The target is the type-1 EIIA domain of the beta-glucoside-specific EIIBCA component of the phosphotransferase system of Halalkalibacterium halodurans. Its sequence is: DEAFSSGALGEGIAIEPSEGKLFSPVSGMVTALYPTHHALGITTDRGAELLIHIGLDTVQLDGKFFTAHTIQGAQVEKGDLLIEFDIKEIKAAGYAVTTPVIVTN

The binder is a nanobody of 118 residues, which starts from this sequence: QWQLVESGGGLVQAGGSLRLSCTASGFTGIIAAMGWYRQTAGNEREWVAFIFSDGSTFYADSVKGRFTISRDNAKNTVYLQMNSLKPEDTAVYYCATYGLSGGIKRSWGQGTPVTVSS

The two are predicted to dock like this:
């Protein structure tokens, strides 16, 4: 993705999802995927690294309300569905869904 | 802007350990993540480790299994425990924070030098 490769997003963005679906913002490889499926890392084809954390404290849900559609080591294309998550249930459990996307390099 | 105060750098023999710390003050919003970068002369800073507010961590491949990042949320302090240090770990280590304030904003510390001698 040109925006991520060129650094157009700077240090990153925070997303307030309206749908419980995380689509890959870039083409690249999933370099890390937490077993609880709330956080993952992607390295783009040009070497930019992104860390994506769905919600702010959501590791505490221990994987509840998250479903992975990818695995660590997978090649992904921009627009591929990576994670589904149940916004209603997450909020009902007392957690925000604000999603930091951090560009590390 | 935020203030970041780093400490813990120094000279250590290969195979040794150091613990870096970084305390953030002046924050009025949410700190989404804190972490460490390092830089050698003539090179770009490279990330080392990150920890999110809920304790979720990520590590660069070069340090996995040797470095551990941890966080004390009450003190807004992040620690980097560096074990099994190698000469190639020699660098200036920079603390970074990623805050939520109308977007993601990264703030840097002043750096703490680490030298690993053989």
């Amino acid at each position: 993705d040109e925006a991520f490769s060129s650094g157009a997003l700077g240090e990153g963005i925070a997303i307030e999802p309206s749908e419980g679906k995380l689509f890959s913002p870039v083409s690249g490889m999933v370099t890390a995927l937490y077993p609880t499926h709330h956080a993952l890392g992607i390295t783009t084809d040009r070497g930019a690294e992104l860390l994506i954390h769905i919600g702010l404290d959501t590791v505490q849900l221990d994987g509840k309300f998250f479903t992975a559609h990818t695995i660590q080591g997978a090649q992904v294309e921009k627009g591929d569905l990576l994670i589904e998550f149940d916004i209603k249930e997450i909020k009902a459990a007392g957690y925000a869904v604000t999603t930091p996307v951090i560009v590390t390099n | 802007q935020w203030q970041l105060v780093e400490s813990g750098g120094g000279l250590v023999q290969a195979g040794g350990s150091l613990r870096l710390s970084c305390t953030a003050s002046g924050f009025t919003g949410i700190i989404a993540a804190m972490g460490w970068y390092r830089q050698t002369a003539g090179n770009e800073r490279e990330w080392v480790a990150f920890i999110f507010s809920d304790g979720s961590t990520f590590y660069a491949d070069s340090v996995k299994g040797r470095f551990t990042i941890s966080r004390d949320n009450a003190k807004n302090t992040v620690y980097l425990q560096m074990n099994s240090l190698k000469p190639e770990d020699t660098a200036v280590y920079y603390c970074a924070t990623y805050g939520l304030s109308g977007g993601i904003k990264r703030s840097w510390g002043q750096g703490t030098p680490v030298t690993v001698s053989s």

Residues are numbered sequentially along each chain, without an antibody numbering scheme. The site on the target combines hydrophobic strand residues, including Leu51, Pro100 and Ile102, with His53 and the loop residues Tyr34, His38, Leu56 and Asp57. The nanobody meets it with its three variable loops, CDR1 to CDR3, and part of its framework. All structures and binding effects described here are computed predictions, and none has been measured.

The first design changes binder tyrosine 98 to phenylalanine, and once this edit is introduced, the nanobody is predicted to bind neither more tightly nor more weakly. Either ring lies against target Ile102 from this CDR3 position, which suggests that the hydroxyl adds little. The starting design remains the running best.

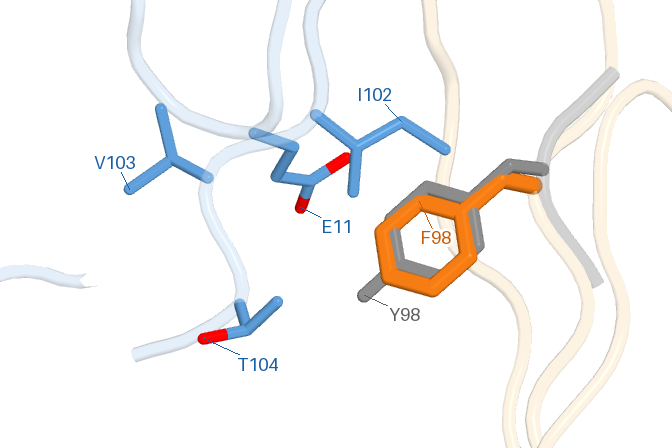
Binder tyrosine 98 to phenylalanine is shown with the old side chain in gray, the new one in orange, and target Glu11, Ile102, Val103 and Thr104 in blue. Dashes in these pictures mark polar contacts in a single prediction; the discussion ignores those that don't recur across predictions.

Following the edits phenylalanine 52 to threonine and phenylalanine 58 to tyrosine in CDR2, with leucine 100 to methionine and arginine 106 to histidine in CDR3, the binder is expected to bind far less tightly. In the running best, binder Phe52 covers target Leu51, His53 and Ile102, while Phe58 sits among target Ala32, Tyr34, Ala39, Leu40 and Leu51. Binder Leu100 and Arg106 touch target Leu56 and Glu11, respectively. The edited binder cannot be placed reliably, so no new contacts explain the loss, and the edits are discarded.

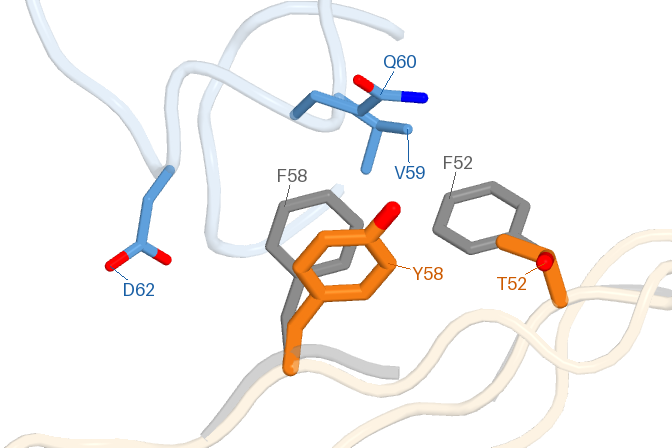
Binder phenylalanine 58 to tyrosine and phenylalanine 52 to threonine appear with target Val59, Gln60 and Asp62, the old binder overlaid on the new pose.

Introduced into the running best, serine 56 to valine, threonine 57 to leucine, isoleucine 104 to phenylalanine and arginine 106 to tryptophan produce a slight loss in predicted binding. In CDR2, Val56 trades hydrogen bonds to target His38 and His53 for nonpolar contact, and Leu57 keeps only the backbone hydrogen bond to target Tyr34. In CDR3, Phe104 leaves target Glu11, Ile13 and Ala14, staying on Gly12 and reaching Gly7. Binder Trp106 gives up target Glu11 for Leu9, Gly10 and Ile102. The new contacts apparently fall just short of replacing the old, and none of these edits is kept.

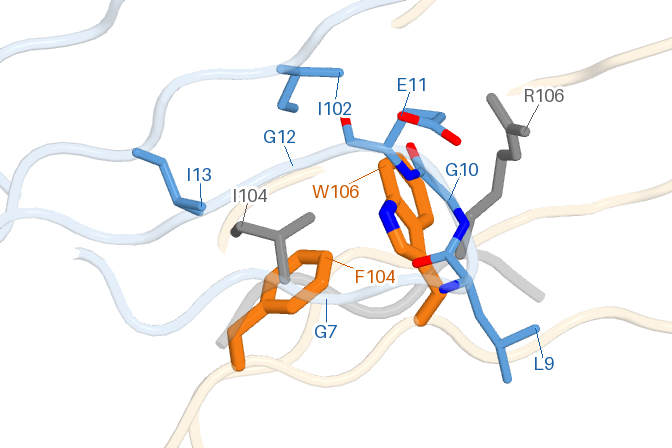
Binder isoleucine 104 to phenylalanine and arginine 106 to tryptophan are drawn with target Gly7, Leu9 through Ile13, and Ile102.

What the design with serine 56 to threonine and serine 101 to glutamate does to predicted binding is improve it. Binder Thr56 preserves the hydrogen bonds to target His38 and His53 and the contact with Tyr34, and now also rests against His53. Its extra methyl group plausibly improves the fit without sacrificing the hydroxyl. Position 101 in CDR3 makes no lasting contact before or after, although a contribution from it cannot be excluded. Both edits enter the running best.

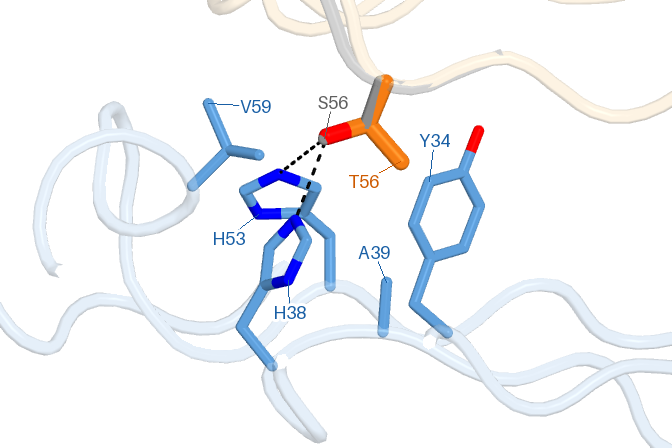
Binder serine 56 to threonine is shown among target Tyr34, His38, Ala39, His53 and Val59.

The thing to know about glycine 29 to tyrosine, isoleucine 30 to arginine, threonine 57 to proline and tyrosine 98 to phenylalanine is that together they strengthen the binder's modelled interaction with the target. Where Ile30 in CDR1 only grazes target Leu56, Arg30 lies against it and forms a salt bridge with target Asp57. A long aliphatic stem ending in a positive charge suits such a pair of neighbours. Binder Pro57 keeps the backbone hydrogen bond to target Tyr34 and replaces the side-chain bond with packing. Binder Phe98 retains target Ile102 but loses a contact with Glu11, and position 29 still has no steady partner. The arginine is a plausible source of the gain, though it is not tested alone. All four edits are carried forward.

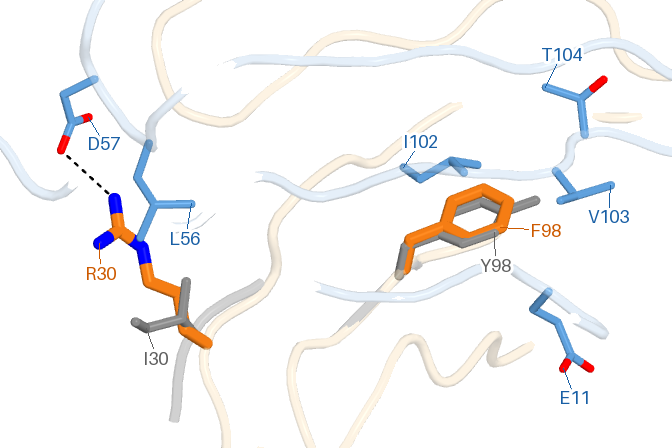
Binder tyrosine 98 to phenylalanine and isoleucine 30 to arginine appear with target Glu11, Leu56, Asp57 and Ile102 through Thr104.

Once proline 57 to phenylalanine is introduced, the nanobody becomes a tighter binder in the prediction. The backbone hydrogen bond to target Tyr34 persists, but the proline's packing is lost and the new ring gains no steady contact. Nearby, binder Ser53 moves its hydrogen bond from the backbone of target Leu56 to Asp57, and binder Asp54 comes close to the like charge of that same aspartate. These contacts do not readily explain the gain, which may reflect how CDR2 settles. Phe57 joins the running best.

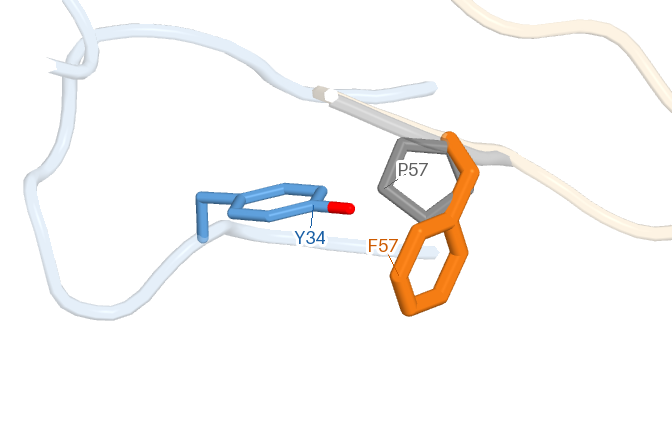
Binder proline 57 to phenylalanine is shown beside target Tyr34.

Following phenylalanine 52 to leucine, threonine 56 to leucine, phenylalanine 57 to methionine and isoleucine 104 to glutamine, the binder is predicted to hold the target far less tightly. The edits remove the ring over target His53 and Ile102, the hydroxyl shared by the target histidines, and the nonpolar side chain along target Glu11 to Ile13 and Pro100. No dependable arrangement of the complex emerges, so the loss cannot be traced to one position. The running best stands.

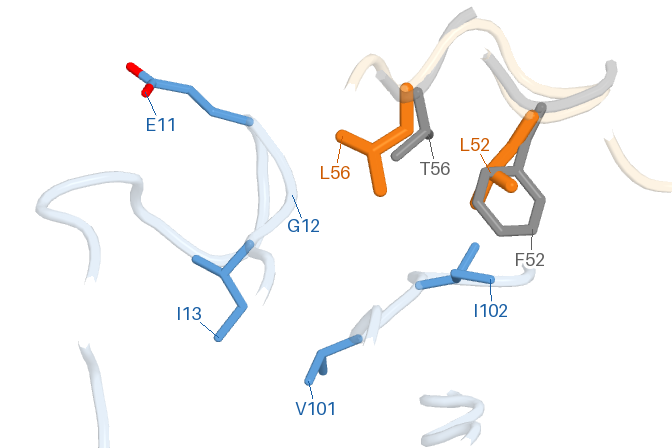
Binder threonine 56 to leucine and phenylalanine 52 to leucine appear with target Glu11 through Ile13, Val101 and Ile102, the old binder overlaid on the new pose.

Introduced into the running best, serine 53 to asparagine, phenylalanine 58 to glutamate, isoleucine 104 to lysine and arginine 106 to tyrosine produce a large loss in computed binding. Beforehand, binder Ser53 bonds to target Asp57, binder Arg106 touches target Glu11, and the other two residues supply nonpolar packing. Placing a charge in the largely hydrophobic seat of Phe58 is probably costly, but the new pose is too uncertain to confirm this. The design is set aside.

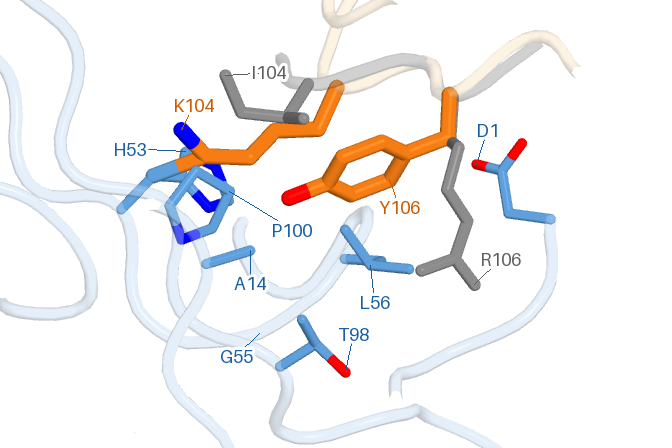
Binder isoleucine 104 to lysine and arginine 106 to tyrosine appear with target residues including Ala14, His53, Leu56 and Pro100, the old binder overlaid on the new pose.

Relative to the running best, what alanine 32 to isoleucine, phenylalanine 57 to proline, glutamate 101 to arginine and lysine 105 to arginine do to predicted binding is reduce it greatly. Ile32 in CDR1 presses on target Pro100, which the alanine only brushes, and binder Pro57 again lies against target Tyr34. Neither CDR3 position has a steady contact before or after. Restoring proline undoes an earlier gain and probably accounts for part of the loss, but the contacts leave its size unexplained. None of the edits is retained.

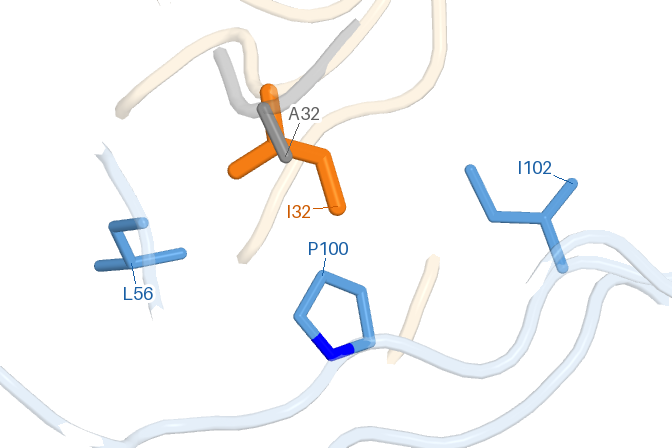
Binder alanine 32 to isoleucine is drawn with target Leu56, Pro100 and Ile102.

The main point about binder phenylalanine 58 to tyrosine with phenylalanine 98 to tryptophan is that the pair greatly weakens the modelled interaction. Tyr58 gains a hydrogen bond to the backbone of target Leu40 but loses contact with target Tyr34 and Ala39, while Trp98 touches target Ile102 as its predecessor does. The added hydroxyl may displace a well-seated ring, or the larger indole may be hard to accommodate, and the design does not separate these possibilities. Both edits are dropped.

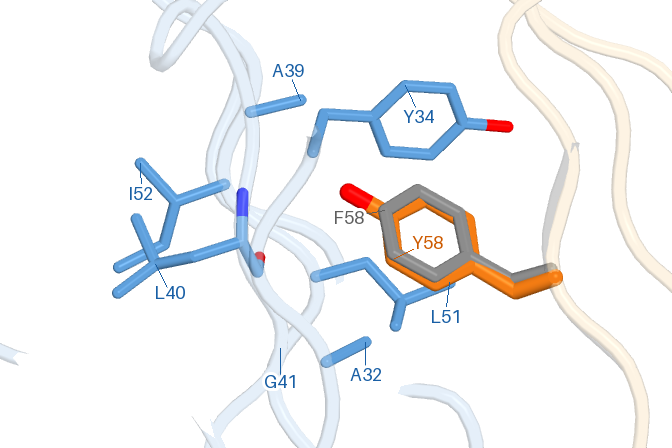
Binder phenylalanine 58 to tyrosine is shown among target residues including Ala32, Tyr34, Ala39, Leu40 and Leu51.

Once threonine 56 to phenylalanine and phenylalanine 58 to leucine are introduced, the nanobody is predicted to become a far weaker binder. Phe56 meets target Tyr34, Ala39 and His53 but cannot hydrogen bond to the histidines. Of the broad patch that Phe58 covers, Leu58 reaches only target Leu51. Too much bulk at one position and too little at the other is a reasonable interpretation, and the running best is unchanged.

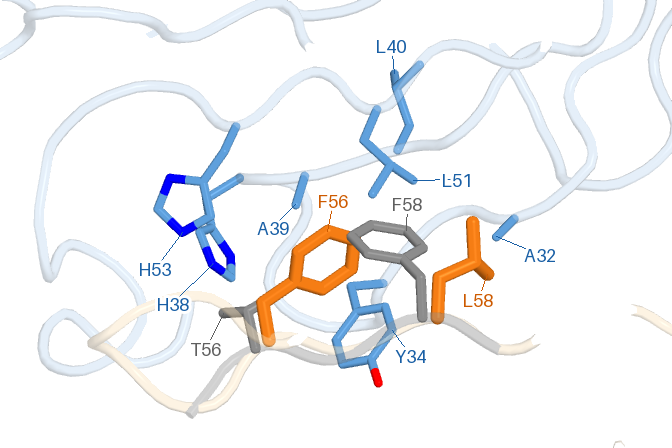
Binder threonine 56 to phenylalanine and phenylalanine 58 to leucine appear with target Ala32, Tyr34, His38, Ala39, Leu40, Leu51 and His53.

Following glycine 102 to arginine in CDR3, the binder is expected to bind about as tightly as the running best. The glycine has no steady contact, and the arginine merely skims target Ser5, so the position appears peripheral. Elsewhere, binder Arg106 gains a salt bridge to target Glu11, and binder Trp47 shifts its hydrogen bond from target Glu49 to Thr104. The edit is not adopted.

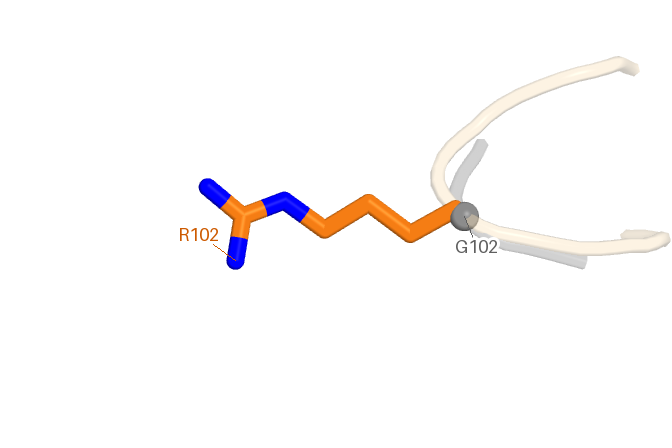
Binder glycine 102 to arginine is shown with no target residue near enough to draw.

Introduced into the running best, the CDR2 edits phenylalanine 50 to isoleucine and threonine 56 to isoleucine produce essentially no net change in predicted binding. Ile50 keeps target Leu51 and loses Thr104. Ile56 gives up the hydrogen bonds to the histidines but fits against target Tyr34, His38, His53 and Val59. Close packing by a branched side chain may therefore substitute for the hydroxyl, although the two edits could also offset each other. Neither is carried forward.

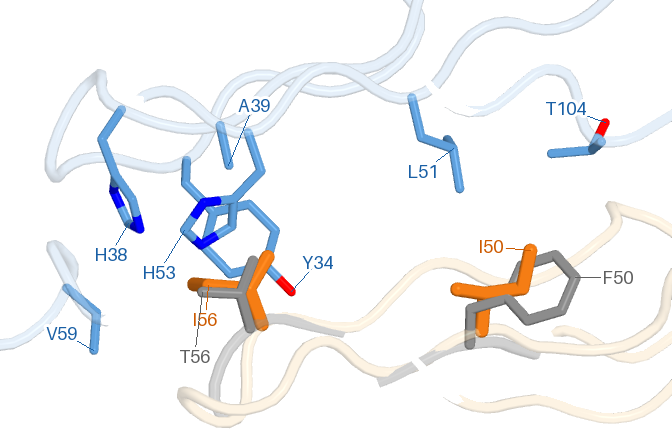
Binder threonine 56 to isoleucine and phenylalanine 50 to isoleucine are drawn with target residues including Tyr34, His38, Leu51, His53, Val59 and Thr104.

What glycine 103 to tryptophan in CDR3 does to computed binding is reduce it. The glycine lightly touches target Ala14, and the much larger tryptophan achieves only glancing contact with target Gly12, Ile13 and Ala14. Although binder Ile104 gains a backbone hydrogen bond to target Gly12, target Asp57 loses both its salt bridge with binder Arg30 and its hydrogen bond with binder Ser53. The bulk seems to shift the binder at the expense of polar contacts elsewhere, and the edit is discarded.

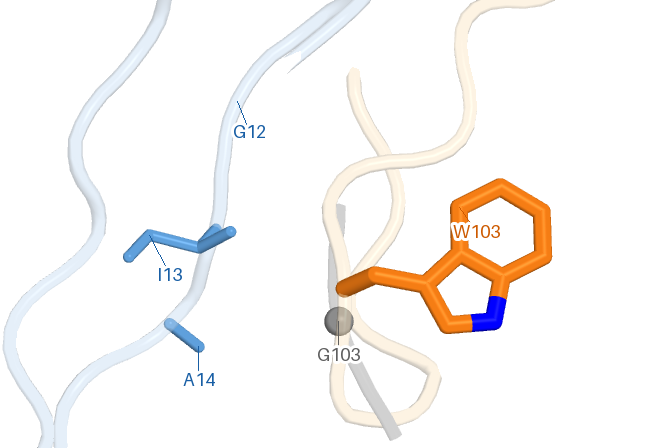
Binder glycine 103 to tryptophan is shown beside target Gly12, Ile13 and Ala14.

The thing to know about alanine 33 to leucine, phenylalanine 52 to tryptophan, phenylalanine 57 to alanine and lysine 105 to arginine is that they weaken the binder's predicted interaction with the target. Leu33 in CDR1 firms up a faint contact with target Ile102, and Trp52 adds target Leu51 and Pro100 to the surface covered by the phenylalanine. Ala57 keeps the backbone bond to target Tyr34, while position 105 remains without a steady partner. However, binder Thr56 loses its hydrogen bond to target His53, and binder Leu100 leaves target Leu56. Crowding, the removal of Phe57, or both may outweigh the added packing, and the edits are not kept.

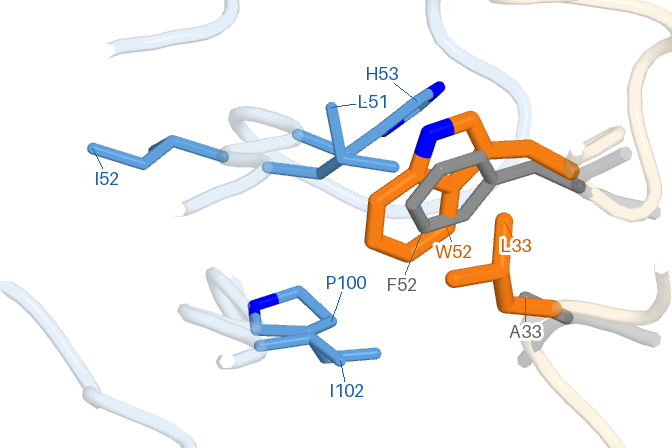
Binder phenylalanine 52 to tryptophan and alanine 33 to leucine appear with target Leu51, Ile52, His53, Pro100 and Ile102.

The best design overall is thus the one produced by proline 57 to phenylalanine. It differs from the start by Tyr29, Arg30, Thr56, Phe57, Phe98 and Glu101, has a confidently modelled interface, and is predicted to bind far better. Its sequence is: QWQLVESGGGLVQAGGSLRLSCTASGFTYRIAAMGWYRQTAGNEREWVAFIFSDGTFFYADSVKGRFTISRDNAKNTVYLQMNSLKPEDTAVYYCATFGLEGGIKRSWGQGTPVTVSS

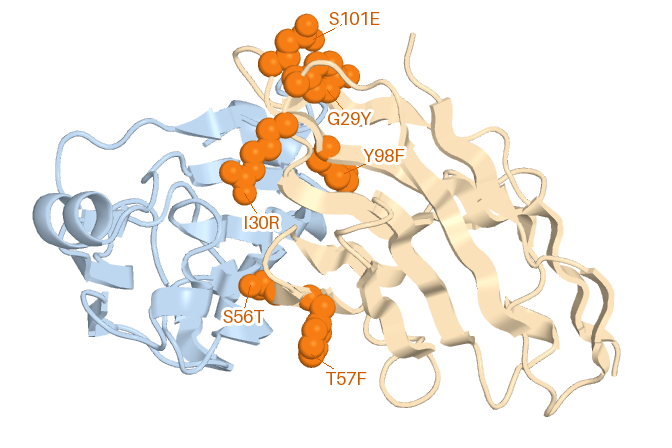
The whole final complex is shown with the target in pale blue, the binder in pale orange, and the side chains that differ from the start as orange spheres.

Against this target, the predictions favor an interface centred on CDR2. They favor phenylalanine at binder position 58, on the patch around target Tyr34, Leu40 and Leu51, and at position 52, over target His53 and Ile102. Every design that replaces either ring fares worse, though always with other edits present. Binder position 56 suits a compact, branched side chain beside the target histidines, with threonine in the best design and isoleucine apparently tolerated. At position 57, phenylalanine is preferred to proline for reasons the contacts leave open. Binder Asp54 supplies hydrogen bonds to target His53 and the backbone of Thr58 and Val59.

Around this centre, the favored design engages target Asp57 through binder Arg30 and Ser53, and target Thr104 and Glu49 through framework Tyr37 and Trp47. Its CDR3 provides nonpolar packing through Leu100, Ile104 and position 98, where phenylalanine and tyrosine serve about equally. The predictions argue against tryptophan at binder position 103 and, less certainly because the edits come in groups, against leucine or phenylalanine at 56 and polar residues at 104. They also caution against enlarging a side chain for extra contact when doing so disturbs interactions already in place.